Sequence determinants of a nanobody interface with a blue copper domain

The target was a blue (type 1) copper domain-containing protein from Betaproteobacteria, possibly represented by a single domain: MQFKPAALTVKRGDRVVWVNRDVVPHNATADKAFASPAIAPGASWATTVSKPGQHAYVCTLHPMMKATLAVK

The starting binder was a nanobody (VHH) of 119 residues: QVKLEESGGGLVQAGRSLRLSCAASEHLDNFDYVGWFRQAPGKERESVAVIEIKVDKTSYADSVKGRFTISRDNAKKTLYLQMNSLKPEDTAVYYCAAISLGPGGKASWGQGTQVTVSS

The site considered here lay in the loops of the target and comprised M1, Q2, D22 to P25, A38, P41 and T60 to M64. It was largely nonpolar, with several valines, prolines and methionines. All structures and effects on binding described below were computed, and none was measured. Residues are numbered sequentially along each chain, without an antibody numbering scheme. Each trial was compared with the working design, the best obtained up to that point. Initially this was the starting nanobody, which could not be placed on the target with confidence.

Trial 1. The CDR3 mutation G104R was neither favored nor disfavored by the calculation. It replaced a flexible glycine with a long, positively charged side chain, but the binding orientation remained unresolved and no contacts could be assigned. The starting sequence was retained.

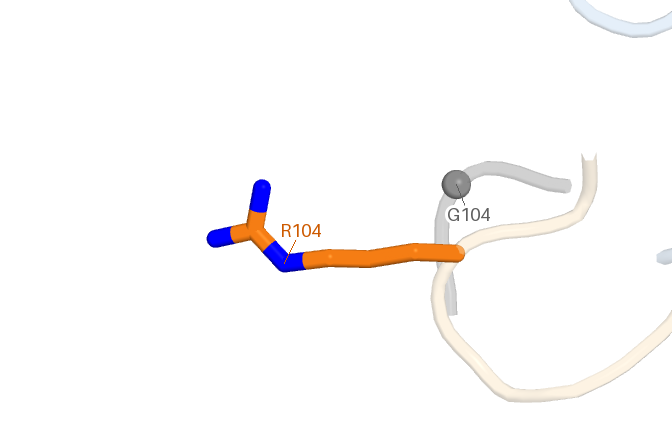
The G104R mutation, with no target residue near enough to appear; in the close-ups, old side chains are gray, new ones orange and target residues blue. Here and below, any dashes link polar atoms that lie close in one sampled model; some don't hold up in repeat predictions, and the text doesn't count them.

Trial 2. A107G, also in CDR3, left the assessment essentially unchanged. Removing a methyl group gives a backbone more freedom, but the nanobody still lacked a reliable placement, and A107 was kept.

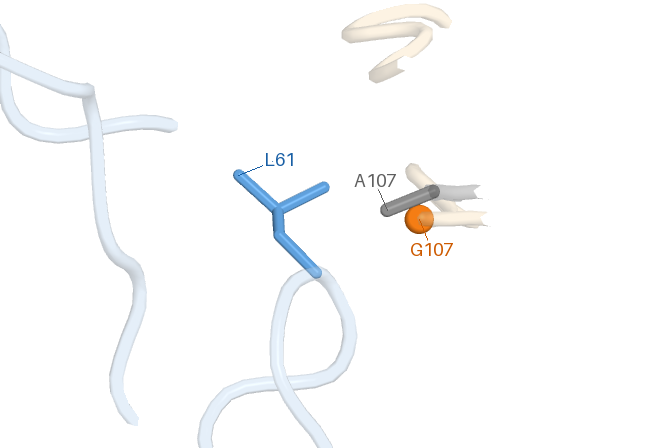
The binder's A107G mutation near target L61.

Trial 3. G104H was likewise neutral in the calculation. An imidazole ring at this position did no more than arginine to define a complex, so the working design stayed as it was.

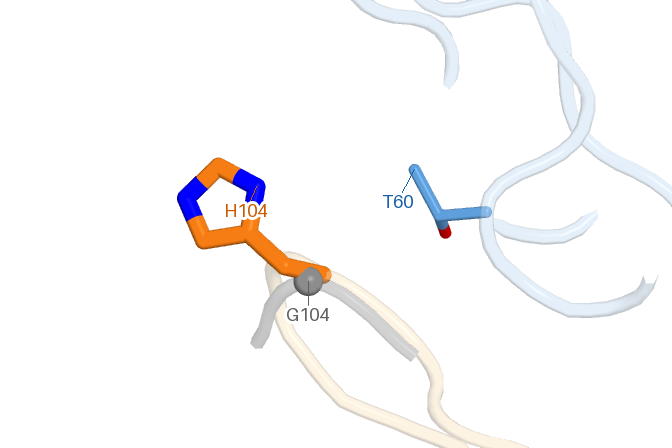
The binder's G104H mutation near target T60.

Trial 4. The paired CDR3 mutations I99L and K106P were strongly favored by the calculation. A defined complex emerged, with binder L99 resting against target L61 and binder P106 against target P63. Leucine branches farther from the backbone than isoleucine and may have fitted this surface better. Proline replaced a mobile, charged side chain with a nonpolar ring that could also have stiffened the loop. The two contributions could not be separated, and both mutations entered the working design.

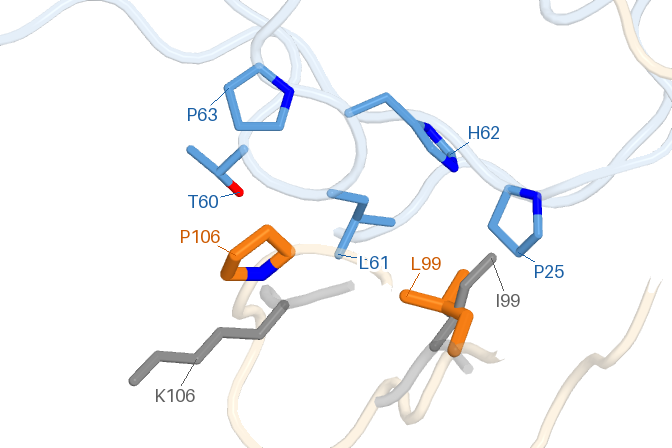
The binder's I99L and K106P mutations with target P25, T60, L61, H62 and P63.

Trial 5. Y33F, in CDR1, was strongly disfavored. Binder Y33 had lain against target P25, a common pairing of an aromatic ring with proline, whereas the phenylalanine variant had no dependable orientation. Only the hydroxyl group had been removed, and no hydrogen bond to the target had been assigned to it, so the contacts did not explain the size of the effect. Tyrosine was retained.

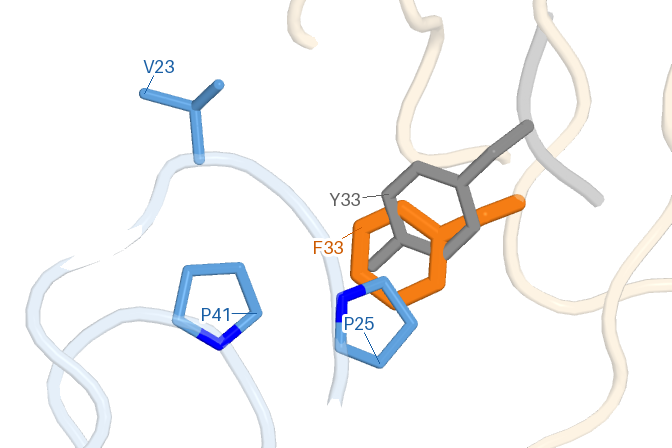
The binder's Y33F mutation with target V23, P25 and P41.

Trial 6. The calculation strongly disfavored the CDR3 combination of G104Q and A107K. Binder G104 had only grazed target T60 and L61, while binder A107 had formed a main-chain hydrogen bond with the backbone of L61. The variant could no longer be positioned reliably. Larger polar side chains may have disturbed this close approach of the two backbones, although neither mutation could be blamed individually. Both were discarded.

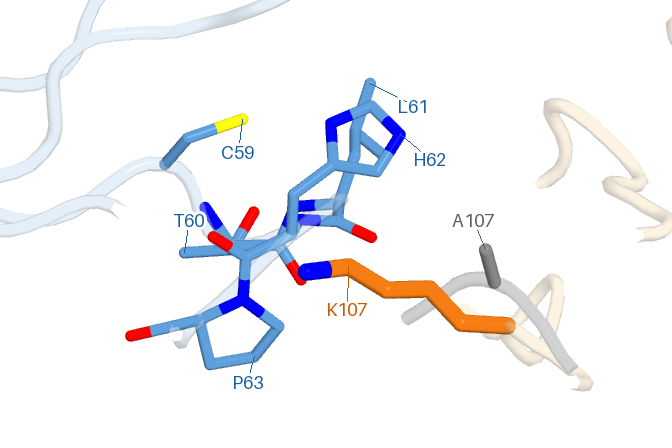
The binder's A107K mutation, with the variant superimposed on the earlier design's pose, beside target C59 to P63.

Trial 7. G104R, now made in the design carrying L99 and P106, was neither favored nor disfavored. In place of the glycine's glancing contacts, the arginine formed hydrogen bonds to target T29 and the backbone of target S36, and its own backbone bonded to target T60. These additions brought no predicted gain, perhaps because ordering and desolvating a long, charged side chain offset them. The position could evidently accommodate a large residue, but glycine was kept.

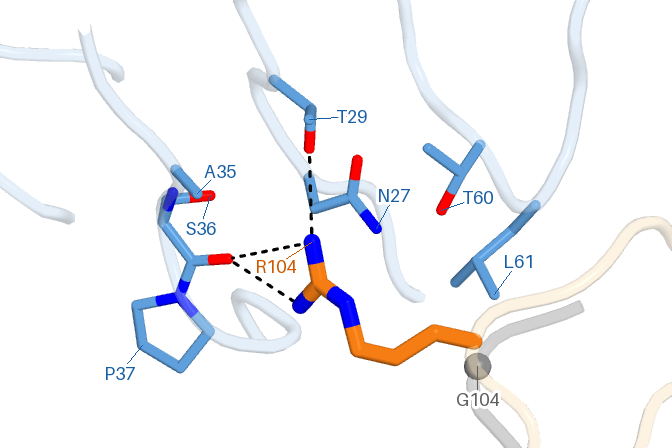
The binder's G104R mutation among target N27, T29, A35, S36, P37, T60 and L61.

Trial 8. Together, the CDR2 mutations V50I and S59W were heavily disfavored by the calculation. Binder V50 had contacted target V23 and V24, and binder S59 had contacted V23. With both side chains enlarged, the complex became uncertain. Crowding around the target valines was a plausible cause, though it could have arisen at either position. Neither mutation was carried forward.

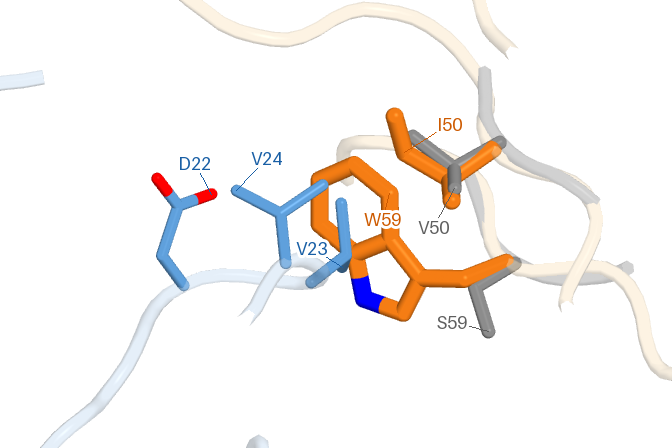
The binder's V50I and S59W mutations, superimposed on the earlier design's pose, with target D22, V23 and V24.

Trial 9. Y33W combined with V50S was disfavored. The complex remained defined, and the larger ring at binder position 33 extended its contacts from target P25 to V24 and P41 as well. Binder S50 still touched target V23 and formed a hydrogen bond with its backbone, but lost the contact with V24. The bulk of tryptophan or the placement of a hydroxyl in nonpolar surroundings might have outweighed the new interactions. The pair was not adopted.

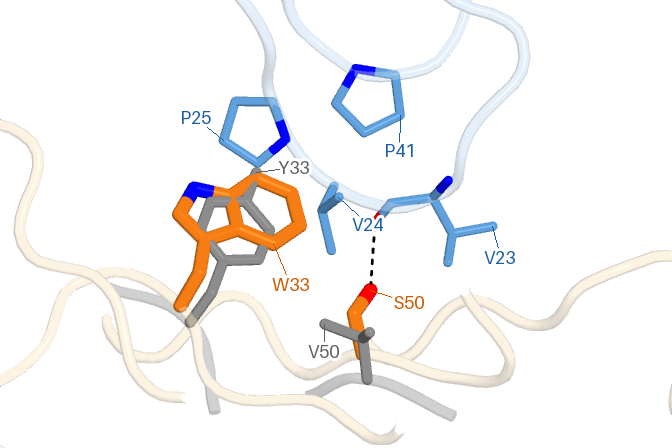
The binder's Y33W and V50S mutations with target V23, V24, P25 and P41.

Trial 10. Y33H with L99M was strongly disfavored by the calculation. These mutations altered the binder residues that met target P25 and L61, respectively, and no reliable arrangement of the two proteins remained. Histidine is smaller and more polar than tyrosine, and methionine is more flexible than leucine, so either could have loosened the packing. The working design was unchanged.

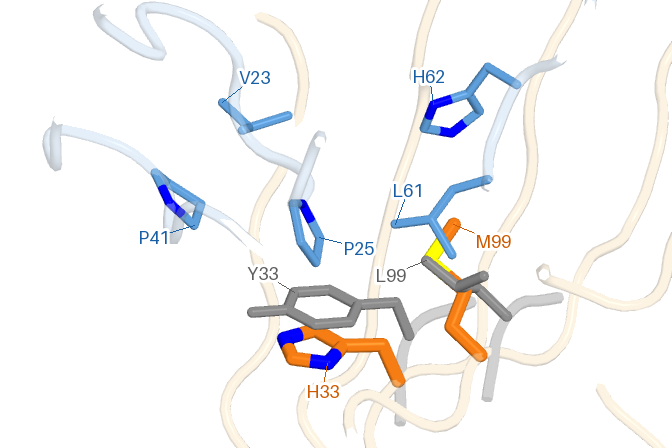
The binder's L99M and Y33H mutations with target V23, P25, P41, L61 and H62.

Trial 11. G105A, in CDR3, was strongly disfavored. The glycine had made only marginal contact with target T60 and L61, yet adding a methyl group left the nanobody without a clear placement. Direct contacts offered little explanation. The loop may have required a backbone conformation, or a closeness of approach, available only to glycine, which was retained.

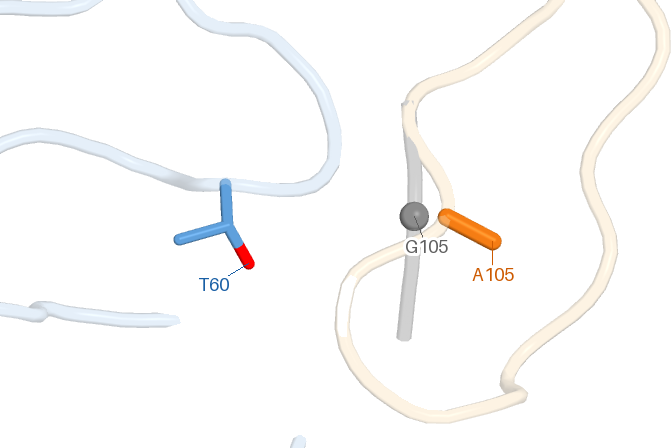
The binder's G105A mutation near target T60.

Trial 12. The calculation also strongly disfavored L99N. Binder L99 had supplied nonpolar contact with target L61, and the asparagine variant could not be confidently positioned. Because the two residues are similar in shape, the result suggested that a polar amide was unsuitable here. Considered with the isoleucine and methionine variants, it pointed to a need for both hydrophobicity and a particular fit, and leucine was kept.

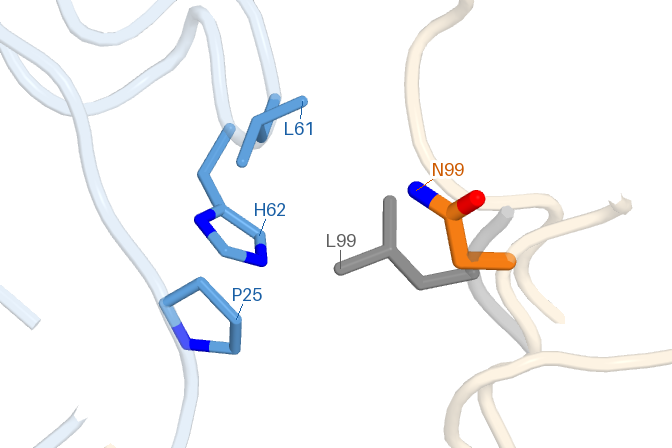
The binder's L99N mutation, superimposed on the earlier design's pose, with target P25, L61 and H62.

Trial 13. S59A, in CDR2, was favored by the calculation. The binder residue lay against target V23 both before and after the change. Alanine probably suited the valine better because it preserved a compact contact without holding a hydroxyl against a nonpolar side chain. A59 was incorporated into the working design.

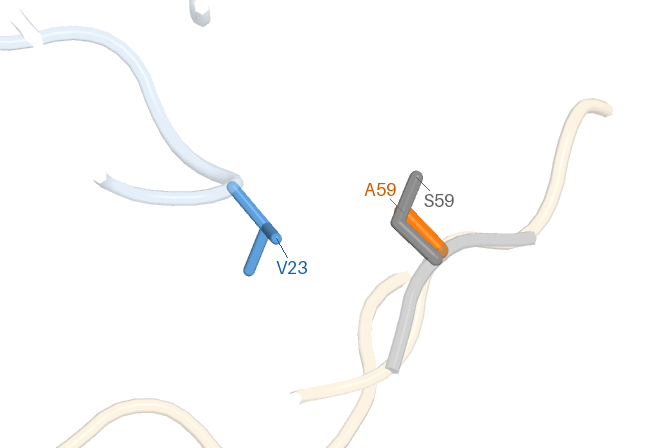
The binder's S59A mutation beside target V23.

Trial 14. The combination of Y33F and G105S was strongly disfavored. Previously, binder Y33 had met target P25 and binder G105 had brushed target T60 and L61, but the variant had no trustworthy orientation. This agreed with the earlier results for Y33F alone and for a side chain at position 105, although the effect of serine itself was not isolated. Neither mutation was kept.

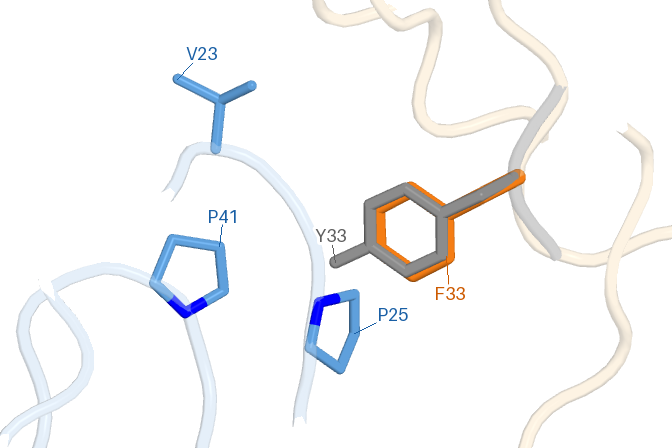
The binder's Y33F mutation, with the variant superimposed on the earlier design's pose, beside target V23, P25 and P41.

Trial 15. The calculation favored V50A. The shorter CDR2 side chain made only light contact with target V23 and V24, against which the valine had packed, while binder L99 gained a contact with target P25. Removing bulk may have allowed the nanobody to settle more closely elsewhere. A preference for a small, nonpolar residue was also compatible with the isoleucine and serine variants, though each had included a second mutation. A50 joined the working design.

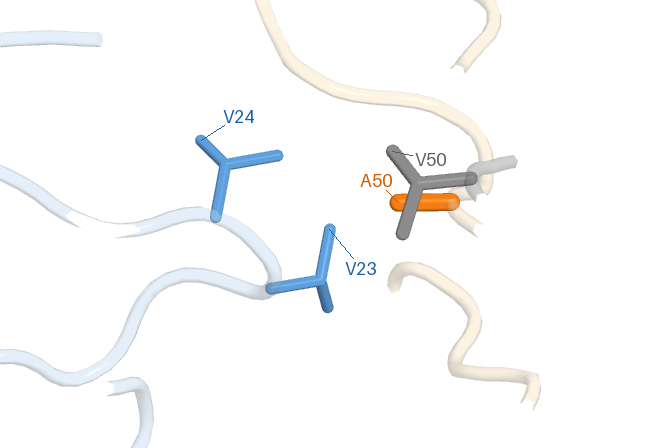
The binder's V50A mutation with target V23 and V24.

Trial 16. D29S, in CDR1, made no appreciable difference to the calculation. Neither residue maintained contact with the target, which was consistent with the negligible effect of removing this negative charge. D29 was retained.

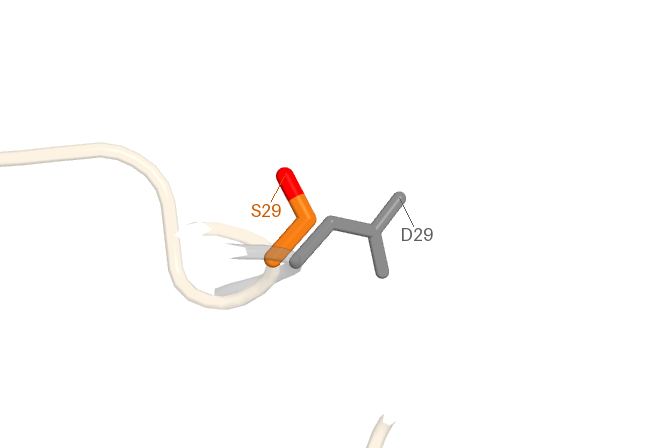
The binder's D29S mutation, with no target residue near enough to appear.

The best design overall was that of trial 15, which carried V50A, S59A, I99L and K106P: QVKLEESGGGLVQAGRSLRLSCAASEHLDNFDYVGWFRQAPGKERESVAAIEIKVDKTAYADSVKGRFTISRDNAKKTLYLQMNSLKPEDTAVYYCAALSLGPGGPASWGQGTQVTVSS

It was strongly favored over the starting nanobody, although its interface was predicted with only moderate confidence.

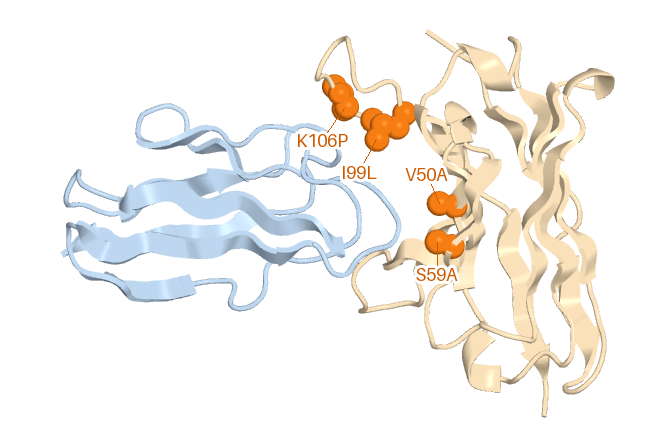
The whole final complex, with the target in pale blue, the binder in pale orange and side chains differing from the start shown as orange spheres.

In the final model, CDR3 carried much of the interface. Binder L99 contacted target P25 and L61, L101 contacted P25, and P106 contacted P63, while the backbones of G104 and A107 formed hydrogen bonds with target T60 and L61, respectively. From the other loops, binder Y33 lay against target P25 and P41, and A59 against V23. The framework also contributed, although its contacts were not tested by mutation. Binder F37, R45 and W109 surrounded target M1, with R45 adding a hydrogen bond between backbones. F37 also reached target V24 and W109 reached M64, while binder S47 formed a hydrogen bond with target D22.

For this target, the predictions favored a closely fitted, mainly nonpolar binder surface. They supported leucine at 99 together with proline at 106, tyrosine at 33, glycine at 105, and alanine at both 50 and 59, opposite the target valines. Position 104 tolerated arginine without benefit, and serine could replace aspartate at 29. The calculations argued against a polar residue at 99, loss of the tyrosine hydroxyl at 33 and addition of a side chain at 105. With less certainty, because the mutations were paired, they also discouraged bulk at 50 and 59 and lysine at 107. Additional contacts and hydrogen bonds did not in themselves improve predicted binding.